# Shaping a minibinder against an Imperialibacter sigma factor

The target is the putative RNA polymerase sigma-24 subunit, ECF subfamily, from Imperialibacter.

Target sequence: MSQFGTINEYSDESHLWDQLVRHGDKTALKSIYSAYARLLFNYGMHVTQNKDLVKDCIQDLFLELLKNHATLSKTSSIKYYLYKALRRKIVYEEKKIARQMSSQEHFLDTDGAEVFFEFSETVEKNNALNRKKILQSVHALPKKQQEVIQLIFFENLSRDEVAEILEIDANYLYTITWKAIKALRKALLPKQVIIHIVHILLGLSLLT

Starting minibinder, 79 residues: DKLIKQLKKKAKVIKNEDFPSSRDRALFILLIFMIAYGPDVNPEQFREVLKIAGVSKEDQDFVVKQAKKEKKIFKKPDN

Backbone model:
């Protein structure tokens, strides 16, 4: 009895997946979509900058879940399953577009490097603003480094799950993680920004 | 060392910030520690900051374990 106080949360996710897999339950699919569509879009934008491609892949993913529900594997984590599936679809579609490359890139995206820093000389920016600056710096990282930071620190996925999503081994994941951390330090350090970020993100207890 | 003292003082402010969950707060603090200290994150000092920041015991254990994995796998120059 005592363990049932929180067990419903596990049962709900497992039951939703089972309803989809065993019965093609469209209500279960809708619930999963409502819970994850925004999260999937946010992660997809760390895999690619092509917003329309991400949206199309998410829609295709959910259509495939319904269409192929009877052959879906069991999973203990719907989030992990969806992120892995979405990433595979995006990468596949990007490779397909790249093989058919034309001048369409000029019409969609023409900028390469963006300014990563919005720092002024002031340090009174609150913690919310500094979280935004960290996120902006993450978006400026190379794609795989973006994915690693997002999946580990912002999506609350285990290292094993992240390695599976990225299709890499644990040692390579560790290497990419620290490459990303180094790049973030470099992006945030030009005027001793790391000290200021720590002060701002932890509040201004020094108030001084 | 000086930074860790400042982090402990500021953790009290972080305790009241609006994060989606205790674990999200903990993971964000871990990211900050890794940016600030690189591979030299001390898991015991990290736990102290998490405790002050109001991170639940379960989430402290979770992210401290992750921090230890990062330290074990990521190189220290072991020669």
């Amino acid at each position: 009895m005592s363990q049932f106080g929180t067990i419903n949360e596990y049962s709900d996710e497992s039951h939703l997946w089972d309803q989809l897999v065993r019965h093609g339950d469209k209500t279960a699919l809708k619930s999963i979509y409502s819970a994850y569509a925004r999260l999937l879009f946010n992660y997809g934008m760390h895999v690619t900058q092509n917003k329309d491609l991400v949206k199309d892949c998410i829609q295709d993913l959910f259509l495939e879940l319904l269409k192929n529900h009877a052959t879906l594997s069991k999973t203990s984590s719907i989030k992990y399953y969806l992120y892995k599936a979405l990433r595979r679809k995006i990468v596949y579609e990007e490779k397909k577009i790249a093989r058919q490359m034309s001048s369409q890139e000029h019409f969609l995206d023409t900028d390469g490097a963006e300014v990563f820093f919005e720092f002024s000389e002031t340090v009174e920016k609150n913690n919310a603003l500094n979280r935004k600056k960290i996120l902006q710096s993450v978006h400026a990282l190379p794609k795989k480094q973006q994915e690693v930071i997002q999946l580990i620190f912002f999506e609350n996925l285990s290292r094993d799950e992240v390695a599976e999503i990225l299709e890499i081994d644990a040692n390579y994941l560790y290497t990419i993680t620290w490459k990303a951390i180094k790049a973030l330090r470099k992006a945030l350090l030009p005027k001793q920004v790391i000290i200021h970020i720590v002060h701002i993100l932890l509040g201004l207890s020094l108030l001084t | 060392d000086k930074l860790i003292k400042q982090l402990k003082k500021k953790a009290k402010v972080i305790k009241n910030e609006d994060f989606p969950s205790s674990r999200d707060r903990a993971l964000f603090i871990l990211l900050i520690f890794m940016i600030a200290y690189g591979p030299d994150v001390n898991p015991e000092q990290f736990r102290e900051v998490l405790k002050i920041a109001g991170v639940s015991k379960e989430d402290q254990d979770f992210v401290v374990k992750q921090a230890k994995k990062e330290k074990k796998i990521f190189k220290k120059p072991d020669n």

All structures and outcomes here are computed predictions, not measurements, and real binding may differ.

## Helices 1 and 2

The first candidate changes the binder's M to R at position 34 and P to L at position 39. The pair is predicted to disfavor complex formation relative to the starting design, which remains the running best. M34, in helix 2, lies against target residues F153, W178 and I181, while P39, in a loop, has no stable partner. The mutant cannot be placed reliably on the target. A charge among those nonpolar groups is a plausible cause, though either mutation could contribute.

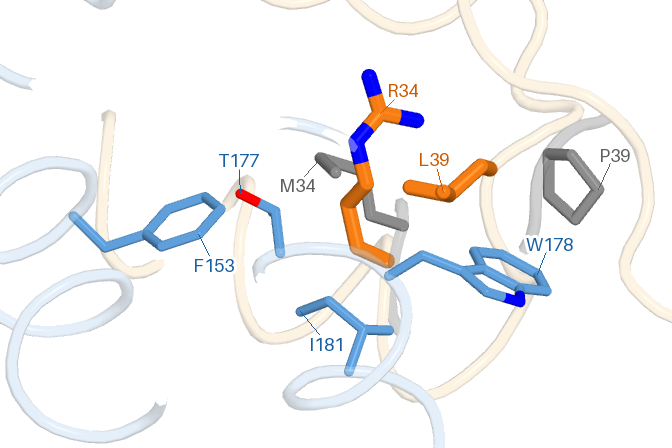
M to R at position 34 and P to L at position 39, with old side chains gray, new ones orange, and target residues F153, T177, W178 and I181 blue. Dashes in these pictures mark polar contacts in a single prediction; only those that persist from model to model count as bonds in the text.

The next candidate combines L to R at position 7 with I to W at position 35. Against the target, this form is predicted to perform far worse than the running best. The binder's L7, in helix 1, only grazes target L202, but I35 rests against target L184, R185 and I194 and makes a backbone hydrogen bond to R185. No dependable binding mode remains, perhaps because tryptophan is too bulky for that site.

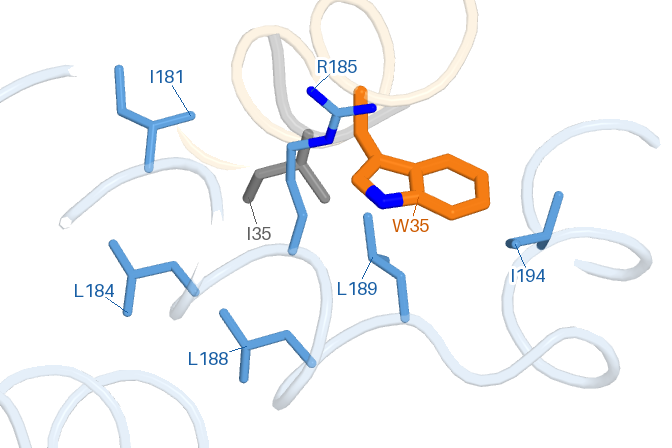
I to W at position 35, with target residues including L184, R185, L188 and I194.

L to W at position 31 is worth a look, because it severely impairs predicted binding. The binder's L31 nestles against target I149, F153 and F154, and with tryptophan the binder's placement becomes uncertain. Both side chains are hydrophobic, which suggests that size and shape are the problem.

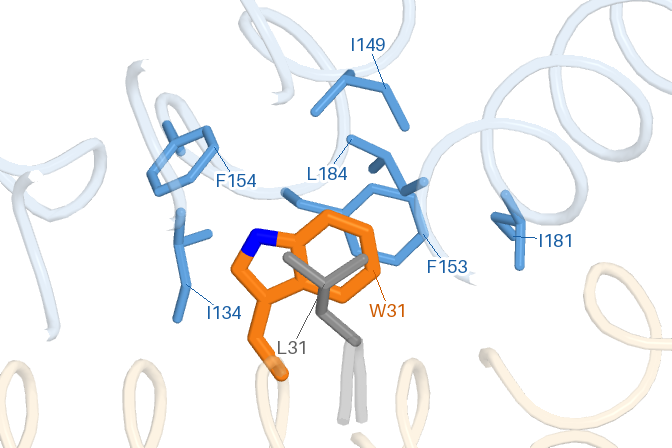
L to W at position 31, with target residues including I149, F153 and F154.

After Q to R at position 6, the binder is expected to hold the target about as tightly as the running best does. Neither side chain makes a lasting contact from this helix 1 position, so the added charge apparently finds no partner. Q6 stays.

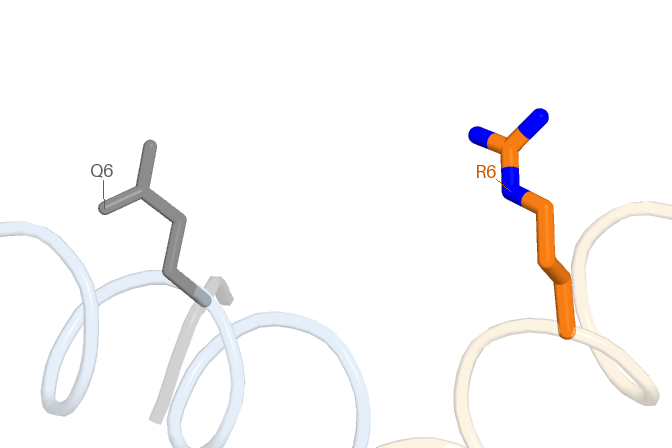
Q to R at position 6, with the old binder laid onto the new pose and no target residue near enough to draw.

M to N at position 34 likely disfavors complex formation, according to the prediction. Methionine's contacts with target F153, W178 and I181 give way to a poorly defined complex, and M34 is kept. This mutation stands alone, so it points more directly to a need for nonpolar bulk, which a short, polar amide cannot supply.

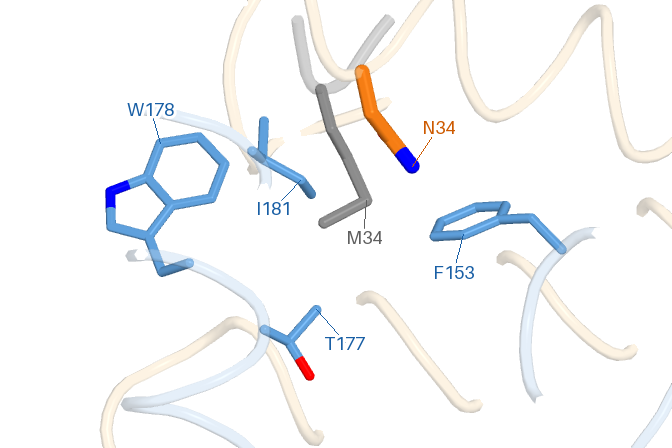
M to N at position 34, with target F153, T177, W178 and I181.

## Helix 4 and the target's Y174 and W178

With F to Y at position 74, the binder is predicted to perform better against the target than the running best. F74, in helix 4, leans on target W178 and makes a backbone hydrogen bond to target Y174. Tyrosine keeps the W178 contact, loses that bond and reaches target K182. Its hydroxyl may suit this partly polar surface, although no new hydrogen bond appears at this position. Y74 is carried forward.

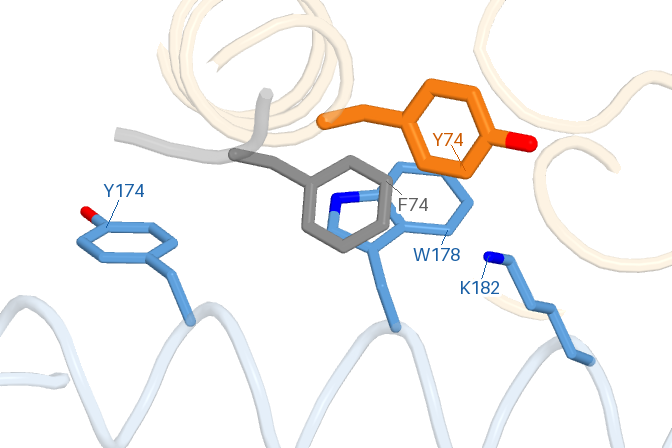
F to Y at position 74, with target Y174, W178 and K182.

Pairing L to M at position 7 with E to D at position 70 impairs computed binding, and neither is kept. In the running best, L7 meets target I200 and L204; methionine retains only I200. The binder's E70 forms a salt bridge with target R159, lies against Y174 and W178, and hydrogen-bonds to W178. Aspartate, one carbon shorter, keeps R159 and Y174 but loses W178. The binder's I14 also leaves target L201, so the cost could arise in either helix.

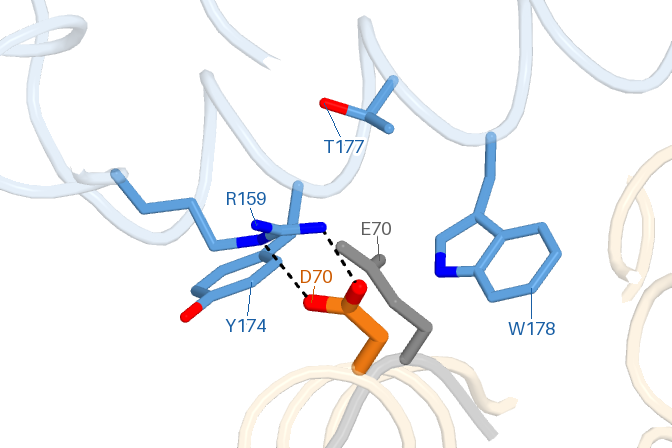
E to D at position 70, with target R159, Y174, T177 and W178.

After K to I at position 69, the modelled grip on the target is about as tight as that of the running best. Either side chain only brushes target Y174, so a more hydrophobic one presumably has little surface to bury. K69 stays.

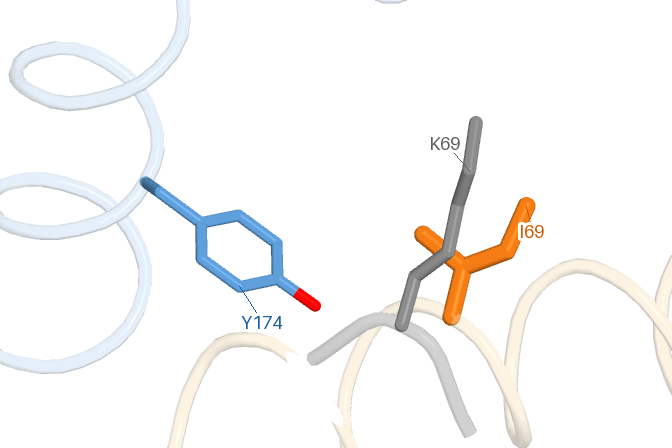
K to I at position 69, with target Y174.

Y to W at position 74 is expected to strongly disfavor complex formation. Tyrosine's contacts with target W178 and K182 vanish, and tryptophan finds no stable replacement. The binder shifts, separating its I14 from target L201, its M34 from target W178 and its I52 from target L204. The larger ring seems incompatible with the earlier arrangement, and Y74 is retained.

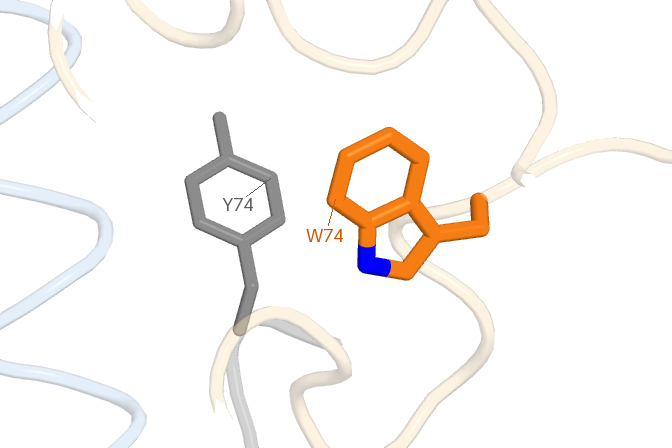
Y to W at position 74, with the old binder laid onto the new pose and no target residue near enough to draw.

## Helix 2 and its neighboring helices

Another candidate carries I to T at position 35 and E to R at position 48. Its predicted performance is far worse than that of the running best, and it has no well-defined position on the target. In the running best, I35 contacts target I181, L184, R185, L188 and I194, whereas E48, in helix 3, merely skims target S205. Putting a small, polar threonine in that largely hydrophobic site is the likelier cause, but the mutations are not tested separately.

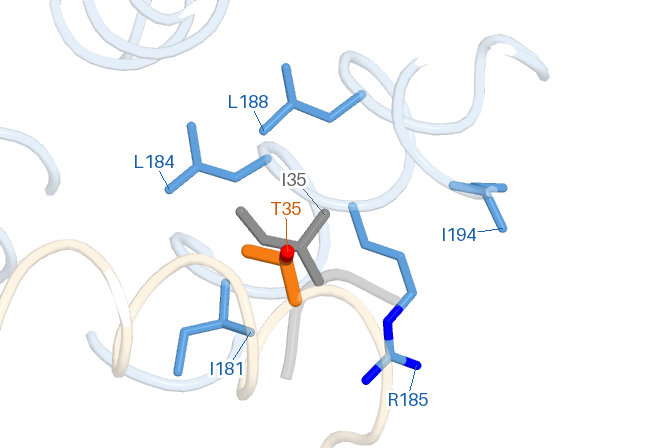
I to T at position 35, with target I181, L184, R185, L188 and I194.

I to K at position 32, together with M to F at position 34, deserves attention because it improves predicted binding. The binder's I32 touches target I194, while lysine lies along target L129 and I134 and hydrogen-bonds to the L129 backbone. Lysine can do both because its amine sits at the end of a long hydrocarbon stem. F34 preserves methionine's contacts with target F153, W178 and I181, now through an aromatic ring.

The binder also repositions. Its E17 gains a salt bridge with target R131 and its P39 reaches target W178, while helix 1 loses contacts with target I200, L201 and L204. Neither mutation can take sole credit, and both enter the running best.

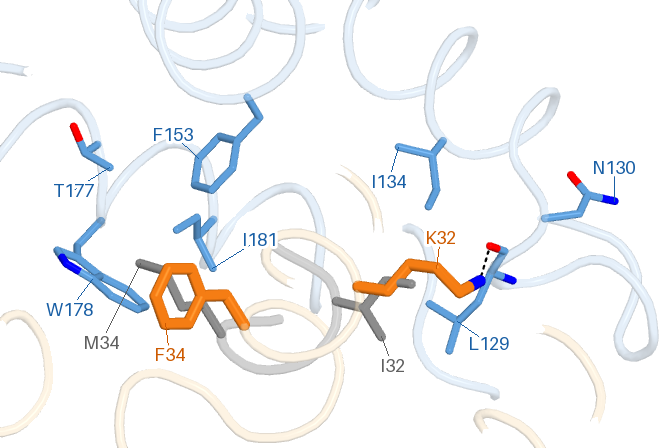
I to K at position 32 and M to F at position 34, with target residues including L129, I134, F153, W178 and I181.

After Y to F at position 74, the binder is predicted to hold on far more loosely than the running best does. Y74 now makes only glancing contact with target Y174, yet removing its hydroxyl leaves no trustworthy arrangement of the complex. The contacts do not explain so large an effect. Y74 stays.

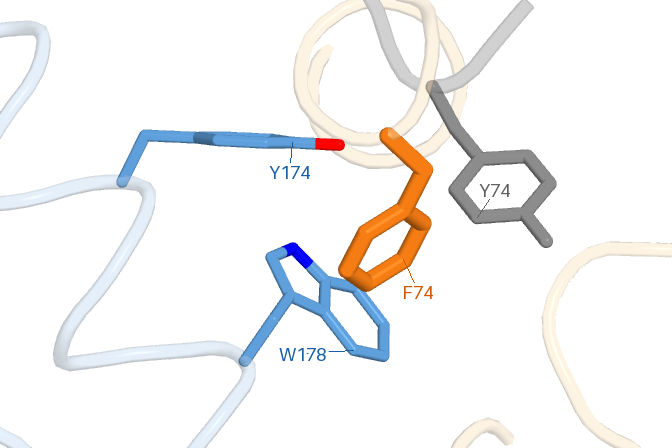
Y to F at position 74, with the variant laid onto the earlier design's pose beside target Y174 and W178.

L to F at position 7 with I to L at position 35 is computed to disfavor complex formation heavily, and both are dropped. The binder's L7 hardly reaches target L129, while I35 sits among target L129, I134, L184, R185 and L188 and keeps its backbone hydrogen bond to R185. The mutant's placement is unresolved. Leucine matches isoleucine in size but branches differently, so this site may select for shape, although an effect of F7 cannot be excluded.

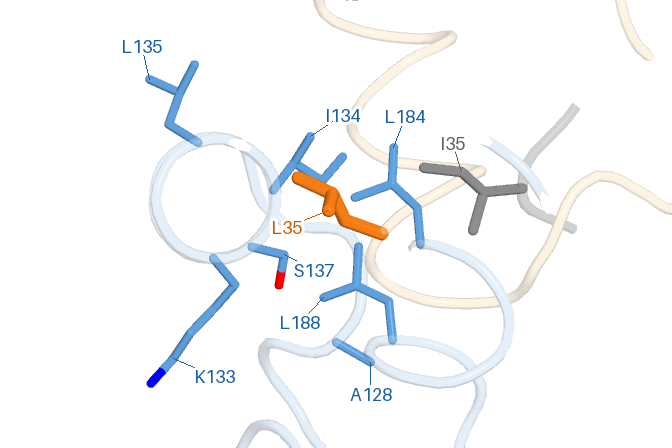
I to L at position 35, with the variant laid onto the earlier design's pose among target residues including I134, L184 and L188.

## The end of helix 4 and the loop after helix 2

Against the target, the form with P to L at position 77 is predicted to perform better than the running best. Proline has no consistent target contact, whereas leucine lies against target Y174 and W178, plausibly covering their rings with nonpolar surface. The binder's Y74 gains contacts with target W178 and I181, and its D78 also meets W178. In exchange, the binder loses the E17 salt bridge to target R131, along with the F34 contact and E70 hydrogen bond to target W178. L77 is carried forward.

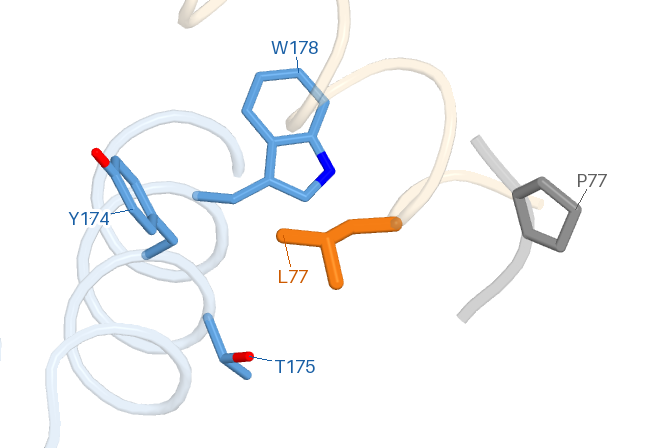
P to L at position 77, with the old binder laid onto the new pose beside target Y174, T175 and W178.

Y to F at position 74 merits another look in this background, because it hardly moves predicted binding. Phenylalanine keeps tyrosine's contacts with target W178 and I181 and adds T177. Y74 is retained, but its hydroxyl now seems dispensable, perhaps because L77 helps secure helix 4.

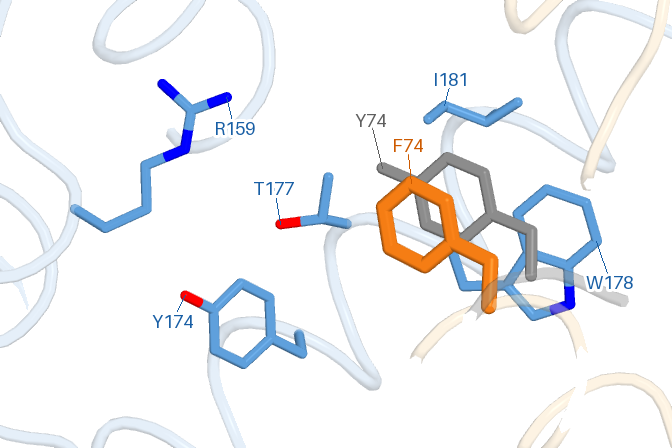
Y to F at position 74, with target residues including T177, W178 and I181.

After N to D at position 42, the binder is expected to hold on about as tightly as the running best does. Neither loop residue engages the target steadily. The salt bridge between the binder's E17 and target R131 returns without a clear benefit, and N42 stays.

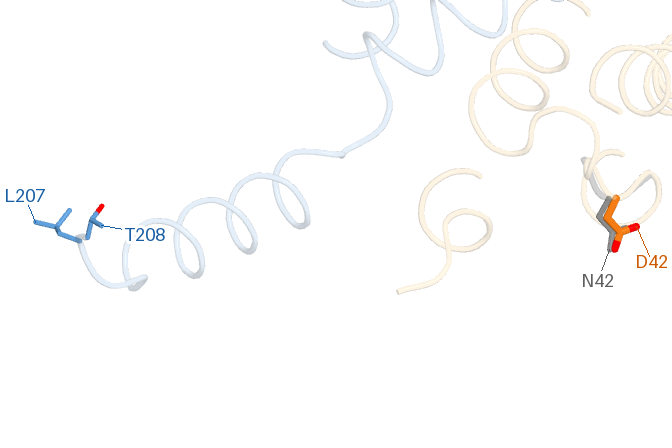
N to D at position 42, with target L207 and T208.

## The whole interface

The best design overall carries I to K at position 32, M to F at position 34, F to Y at position 74 and P to L at position 77. It is predicted to bind far better than the starting design, and its modelled interface is well defined.

Final sequence: DKLIKQLKKKAKVIKNEDFPSSRDRALFILLKFFIAYGPDVNPEQFREVLKIAGVSKEDQDFVVKQAKKEKKIYKKLDN

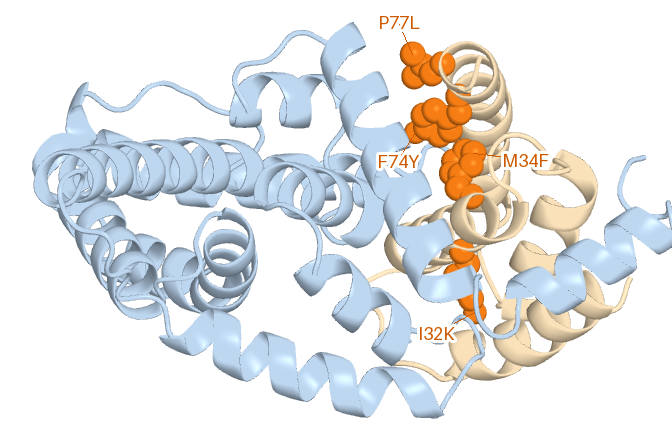
The final complex, with the target pale blue, the binder pale orange and side chains that differ from the start as orange spheres.

The predictions favor a closely fitted hydrophobic face on binder helix 2. L27, F28, L30 and L31 cover the target patch around F153 and F154, while I35 fits beside target L184 and L188. Backbone hydrogen bonds link the binder's I35 and A36 to target R185. Leucine is preferred to tryptophan at position 31, and isoleucine is the safest choice at position 35, where tryptophan, threonine and leucine all fare badly, though each comes with a second mutation. Position 34 appears to need a sizeable nonpolar side chain, with polar or charged ones best avoided. F34 is favored as a pair with K32, which reaches the target backbone.

On binder helix 4, the predictions favor covering target Y174 and W178, with isoleucine at position 73, leucine at position 77 and a glutamate at position 70 that also pairs with target R159. Position 74 suits a single aromatic ring: tyrosine is the most dependable, phenylalanine matches it only once L77 is present, and tryptophan is best avoided.